Student: What stands out at this site on the tetratricopeptide repeat-containing protein from Saccharopolyspora antimicrobica?

Tutor: A target phenylalanine, met by a cluster of binder phenylalanines. All structures and binding outcomes here are computed, not measured.

Student: The target sequence is MQLEEVLASQLQTLGPRDPDTLATRHSLIFLRGLTGDADVAITELEELLTERIAVLGPASPVTLTTRHSLAFFRGQTGDVTGAVSELETVLAAQREIRGDRHPDTLATQQDLEYWRDLN

The starting minibinder, our first reference, is EKKKYFKLSEEEKEELLKKGLNPEELKALREAFKKRGFSPFFLKFFDFIIDILSKNFEKFKKR

Structure prediction before any mutation:
Amino acid sequence: MQLEEVLASQLQTLGPRDPDTLATRHSLIFLRGLTGDADVAITELEELLTERIAVLGPASPVTLTTRHSLAFFRGQTGDVTGAVSELETVLAAQREIRGDRHPDTLATQQDLEYWRDLN
Amino acid sequence: EKKKYFKLSEEEKEELLKKGLNPEELKALREAFKKRGFSPFFLKFFDFIIDILSKNFEKFKKR
Repeated sequence: MQLEEVLASQLQTLGPRDPDTLATRHSLIFLRGLTGDADVAITELEELLTERIAVLGPASPVTLTTRHSLAFFRGQTGDVTGAVSELETVLAAQREIRGDRHPDTLATQQDLEYWRDLN
Repeated sequence: EKKKYFKLSEEEKEELLKKGLNPEELKALREAFKKRGFSPFFLKFFDFIIDILSKNFEKFKKR
């Protein structure tokens, strides 16, 4: 797949912790989780989350996007309670940092409502 | 309606995995997902994939 070729090039030219390398890695994990391996995606997102916290801190928009992805796949694999808990954490942080009307905050709120309806 | 919020068909999964998928094809898929009412978070992430491939397609095409 072309994302894998991009990642390999970025690892060589930019290194494993470059924001562009991490972004490609996140996109590849997400696509793979959507098309097959949601449980593997959860494991890889947990690893990516640790790296993004170390590089950018726990409140960075990209760190919060990583948590949102983790919540998504937890819900997809049947852990609806885990998905709700993660999105509540993300929503609280987004409200504090970006405000209630930011598009990311609204998207998190919409997904949280979806998963809550399933509980 | 809620059944369409995140769910890809087997055909859509196969299309996303095909070798040589270009940004224009991804944009068409993204618009189809939007019309089906897919989550804004899902669409945002699809936009990330399109952006990554578009930037790196330009590098590949210049060679």

The first step mutates binder F45, which lies against target H26, S27, F30 and T65. How does F45M compare in affinity?

Tutor: It is predicted to outperform the reference, and replaces it. Methionine keeps H26 and F30, while binder S39 loses its hydrogen bond to target D111. A flexible chain may fit here more easily than a ring.

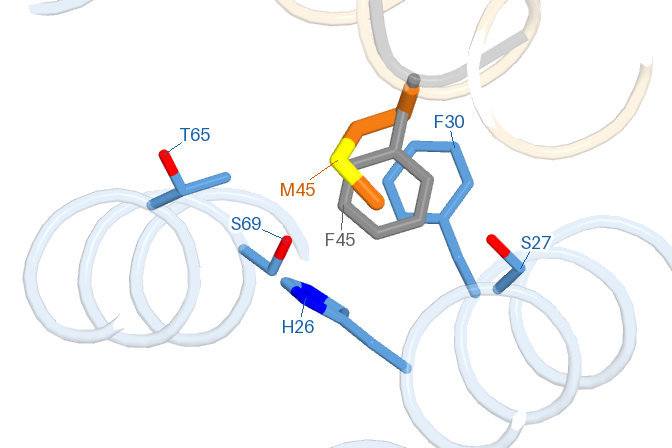
F45M beside target H26, S27, F30, T65 and S69, with the old side chain gray, the new orange and target residues blue. Here and below, any dashes link polar atoms that lie close in one sampled model; the discussion ignores those that don't recur across predictions.

Student: Binder K59, in helix 4, has no lasting contact. Does K59L bring stronger binding?

Tutor: No, predicted binding matches the reference, which stays. Leucine reaches target V6, perhaps too peripheral a contact to matter.

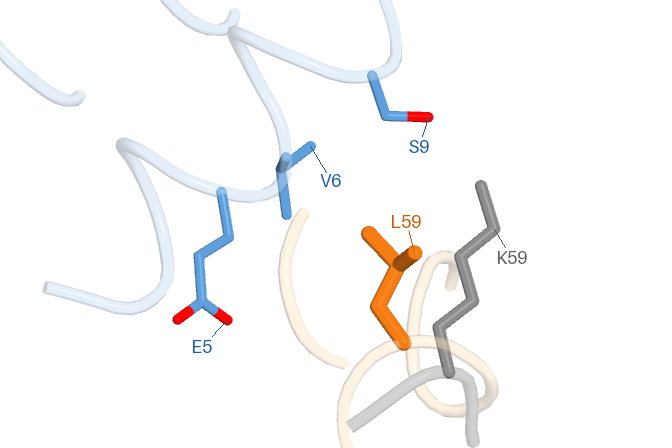
K59L with target E5, V6 and S9.

Student: Binder K2 forms a salt bridge with target D117 and meets Y114 through packing and a backbone hydrogen bond. Does K2Q improve binding?

Tutor: No, computed binding is on a par, so we keep lysine. Those contacts vanish, as does binder Y5's hydrogen bond to target Q110, suggesting they add little.

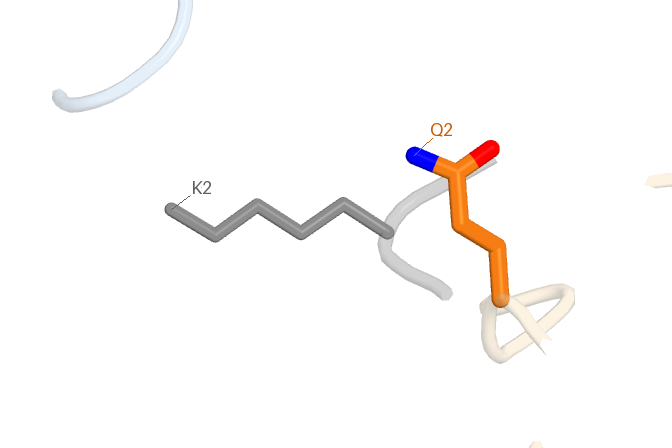
K2Q, with the old binder overlaid on the new pose and no target residue near enough to draw.

Student: Binder loop residue G20 grazes target Q2. How does G20D fare?

Tutor: About equally in the predictions, and it is set aside. Aspartate also just grazes Q2. New contacts elsewhere, including a backbone hydrogen bond from binder L21 to Q2, bring no evident benefit.

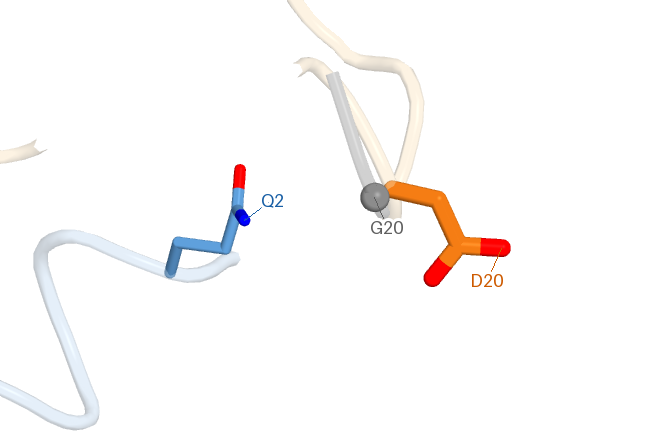
G20D with target Q2.

Student: Besides K2, binder F41 rests on target T65, H68 and S69, and binder N56 on target V6. Could K2L, F41S and N56A together tighten the hold?

Tutor: No, the modelled hold is looser, so the reference stands. L2 and A56 only skim the target. S41 keeps H68 and hydrogen-bonds to D111, but leaves T65 and S69. Losing the ring's bulk is a plausible cause, though no mutation is isolated.

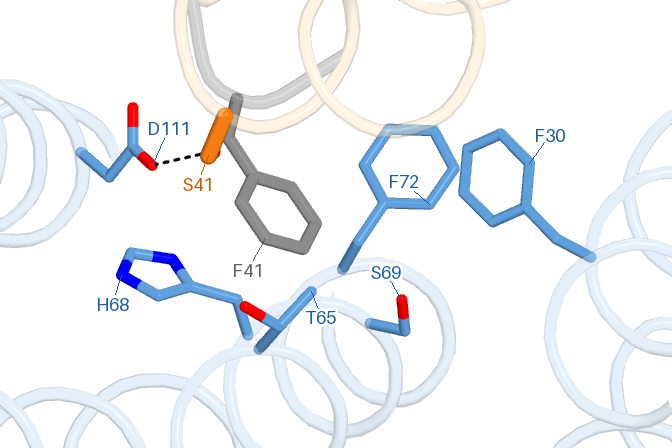
F41S with target F30, T65, H68, S69, F72 and D111.

Student: Binder R63, the last residue, holds nothing steadily. How does R63N compare?

Tutor: Its predicted affinity closely matches the reference, which remains. Asparagine finds no partner either.

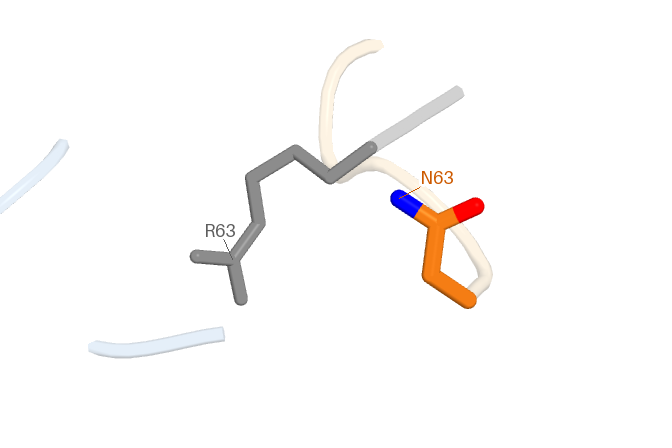
R63N, with the old binder overlaid on the new pose and no target residue in range.

Student: Back to binder F41, against target T65, H68 and S69. Does F41Y strengthen binding?

Tutor: No, computed binding is level, and phenylalanine stays. Tyrosine lies against target F30, H68, S69 and F72 and hydrogen-bonds to S69. The site seems to accept either ring, with the new bond perhaps only repaying the cost of taking a hydroxyl out of water.

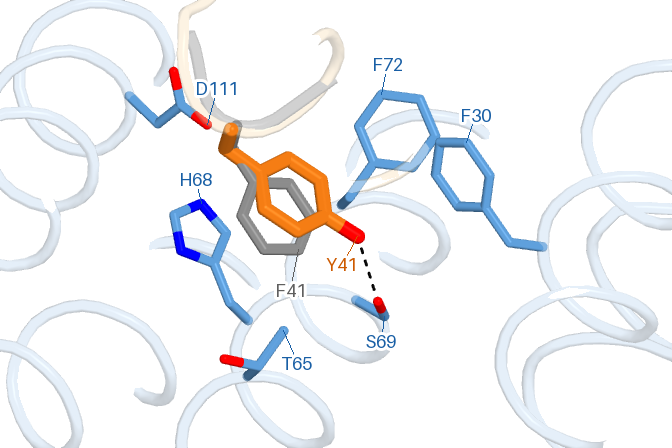
F41Y with target F30, T65, H68, S69, F72 and D111.

Student: Does R63Q, at that unengaged binder tail, improve binding?

Tutor: No, it is predicted to be on a par and is dropped. Glutamine is equally unattached, so the tail seems indifferent to these polar swaps.

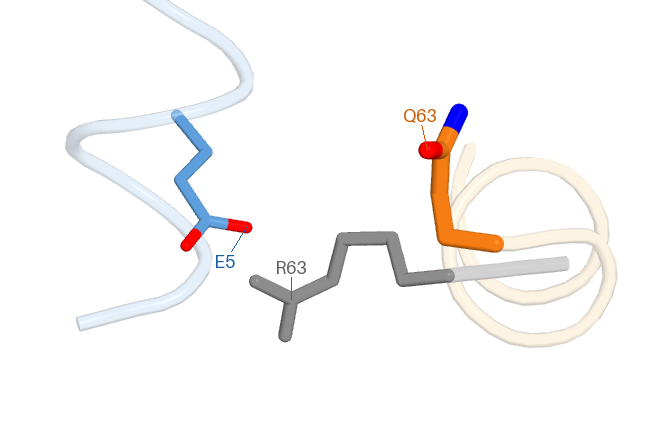
R63Q with target E5.

Student: Binder Y5 hydrogen-bonds to target Q110 and D111 and leans on Y114. Binder L17 touches target T35, and I52 touches target L3 and T24. How do Y5M, L17A and I52L fare together?

Tutor: About equally, by prediction, so the reference is unchanged. M5 keeps Y114 without the hydrogen bonds, A17 hardly reaches T35, and L52 keeps both partners. Each mutation may be neutral, or gains and losses may cancel.

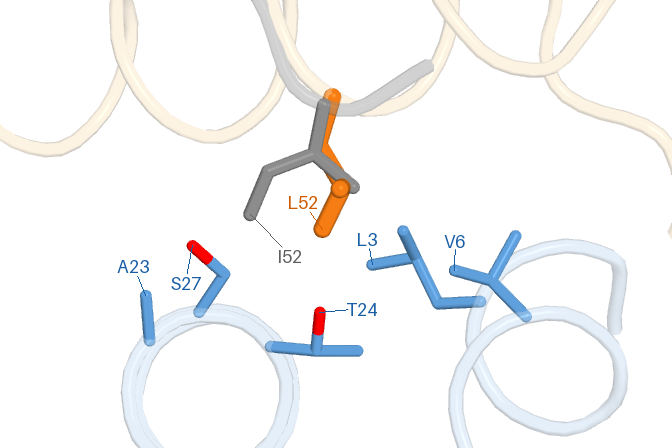
I52L with target L3, V6, A23, T24 and S27.

Student: Now Y5M and I52L come with L53Y, where the binder's leucine meets target Q2 and L3. Could these give a tighter hold?

Tutor: Yes, a tighter hold is predicted, and all three enter the reference. M5 and L52 sit as in the previous step, Y53 keeps Q2 and L3, and binder F6 gains a backbone hydrogen bond to target Q76. Tyrosine may cover the start of the target's helix better, but L17 is also retained this time, so the credit is uncertain.

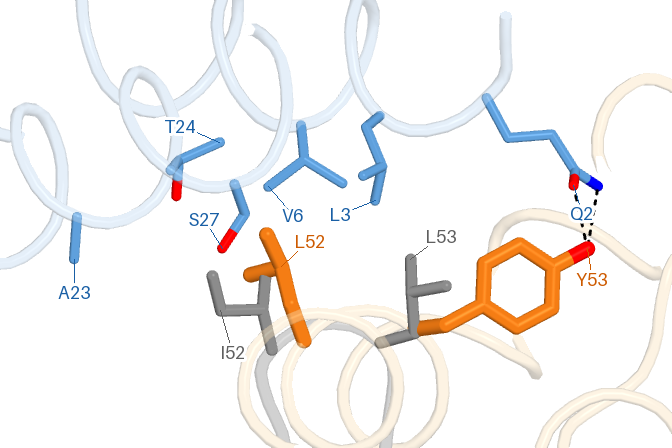
I52L and L53Y with target Q2, L3, V6, A23, T24 and S27.

Student: Binder E1 and F38 lie in loops, neither engaging the target. How does E1S with F38M compare?

Tutor: It outperforms the reference in the predictions, and both are carried forward. Neither new residue engages the target. Binder F6 gains target D111, K7 gains Q76 and F41 gains F72, while salt bridges to target D117 and E5 go. The binder may settle differently, but the contacts don't identify a cause.

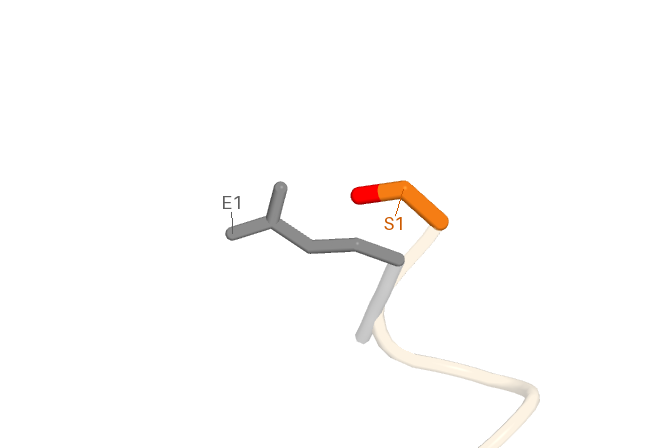
E1S, with no target residue near enough to draw.

Student: Binder K19, in a loop, and K55, in helix 4, also lack steady contacts. Do K19G and K55L together strengthen binding?

Tutor: No, predicted binding weakens, and both lysines stay. The replacements have no partners either, yet binder F6 and K7 lose packing with target Q76, and F60 with target Q2. The effect is presumably indirect, through the binder's shape or flexibility.

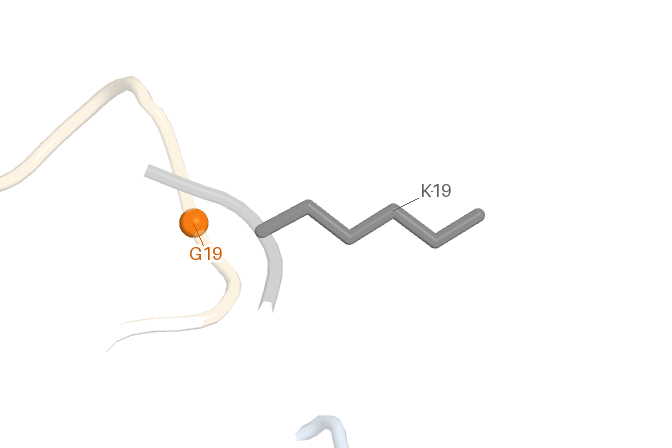
K19G, with no target residue in range.

Student: Binder P40, early in helix 4, touches target Q110. Does P40R improve binding?

Tutor: No, modelled binding is on a par, so proline remains. Arginine lies against target A107 instead, apparently an even trade.

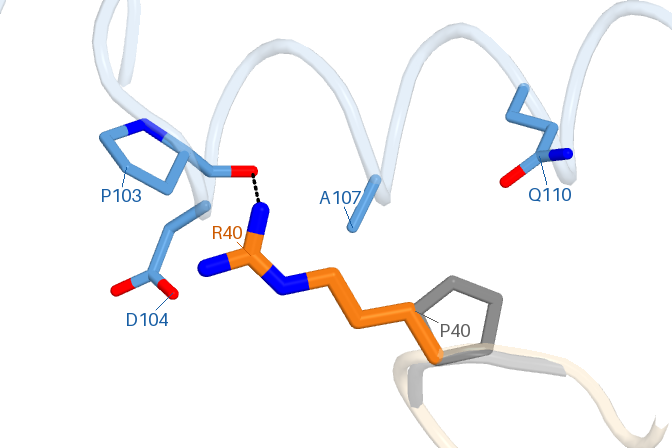
P40R with target P103, D104, A107 and Q110.

Student: Binder K2 now just rests on target Y114, K4 is unengaged, and L21 brushes target Q2. How do K2E, K4D and L21M fare together?

Tutor: About equally in the computation, and none is kept. All three lack stable contacts. Even charge reversal is tolerated, probably because these side chains mostly face water.

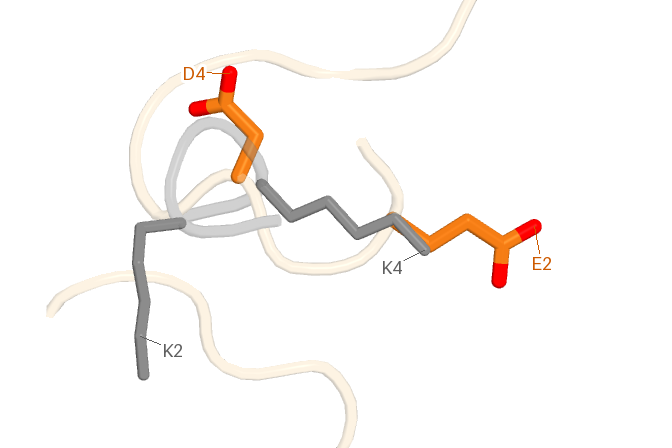
K2E and K4D, with the old binder overlaid on the new pose and no target residue close enough to show.

Student: Binder L16 touches target L31 and T35, L21 brushes target Q2, and P40 meets target Q110. Could L16F, L21G and P40L tighten the hold?

Tutor: No, the predicted hold stays similar, and the reference stands. L40 meets target A107 and Q110, with a backbone hydrogen bond to the latter. F16 keeps only L31, G21 touches nothing, and binder L8 and L17 lose target L34 and T35. Gains may offset losses.

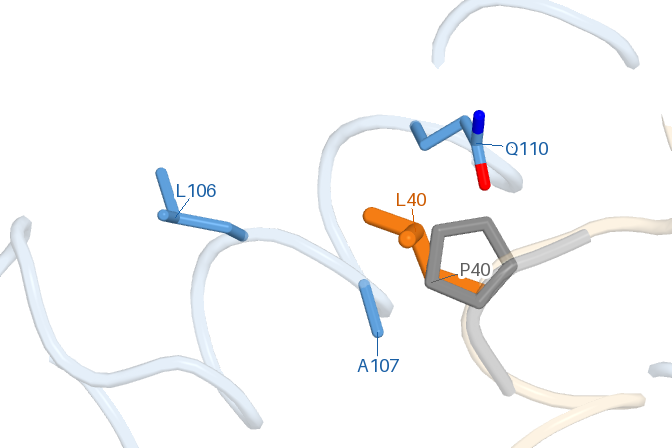
P40L with target L106, A107 and Q110.

Student: Binder K3 and G20 skim target Y114 and Q2 respectively, and N56 rests on target V6. How does K3S with G20D and N56A compare?

Tutor: It is predicted to match the reference closely and is not adopted. S3 still skims Y114, D20 is free, and A56 makes only light contact. Binder L52 gains target V6, S27 and L28, possibly compensating.

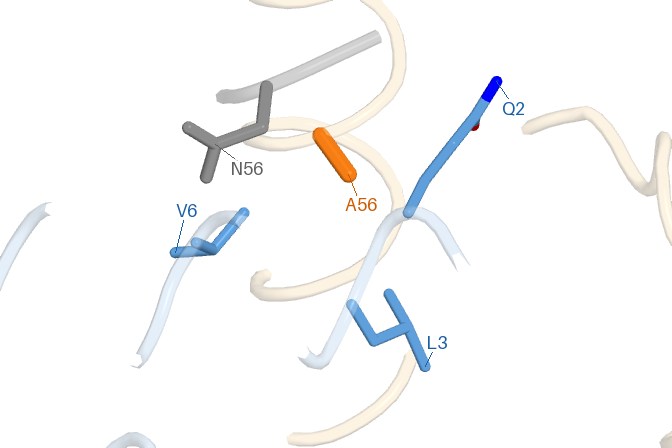
N56A with target Q2, L3 and V6.

Student: Binder F42 nestles against target F30, L34 and F72, and K2 against Y114. Do K2N and F42H together bring stronger binding?

Tutor: No, predicted binding weakens greatly, so both are discarded. N2 is unattached, H42 keeps F30 and F72 but loses L34, and binder F6 loses packing with target Q76, D111 and Y114. Since K2Q and K2E were tolerated, the likelier cause is polar histidine in a greasy patch, though it is not tested alone.

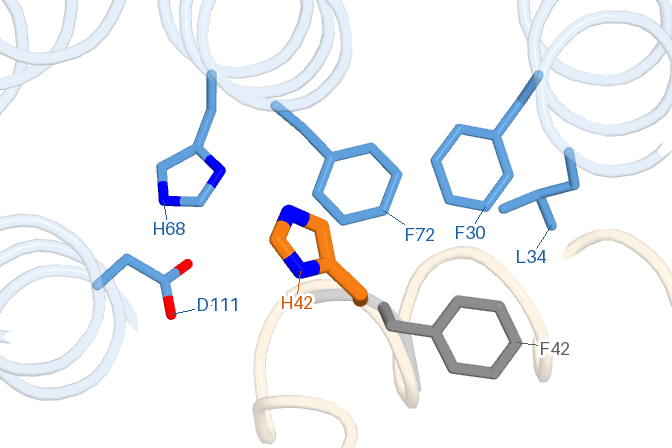
F42H with target F30, L34, H68, F72 and D111.

Student: Which design is best overall?

Tutor: The one carrying E1S, Y5M, F38M, F45M, I52L and L53Y, predicted to bind far better than the start: SKKKMFKLSEEEKEELLKKGLNPEELKALREAFKKRGMSPFFLKMFDFIIDLYSKNFEKFKKR

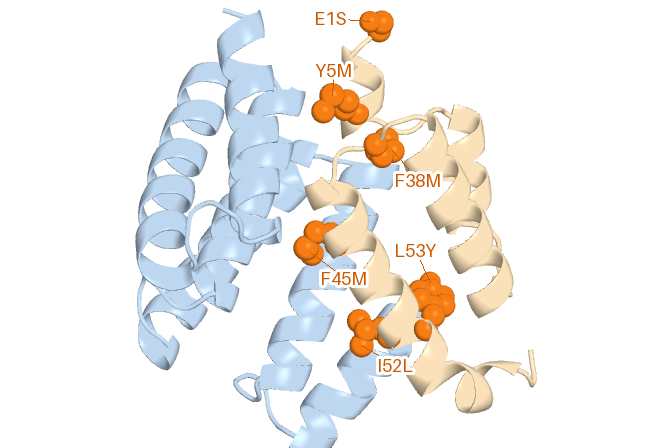
The final complex, target pale blue and binder pale orange, with side chains that differ from the start as orange spheres.

Student: What does this target want from a binder?

Tutor: The predictions favor a nonpolar center around target F30, L34 and F72: phenylalanine at binder 42, phenylalanine or tyrosine at 41, and methionine over phenylalanine at 45. On one flank, binder F6 and M5 cover the region around target Y114. On the other, L52 and Y53 cover target Q2, L3 and T24. Binder L8, L16, L17 and I49 add aliphatic contacts along target L31, L34 and T35, and K44 pairs with target D104.

Binder positions 2, 40, 59 and 63 look tolerant, and extra contacts alone promise little. The predictions argue against a small polar residue at 41, histidine at 42, and pairing K19G with K55L, though each warning comes from combined mutations.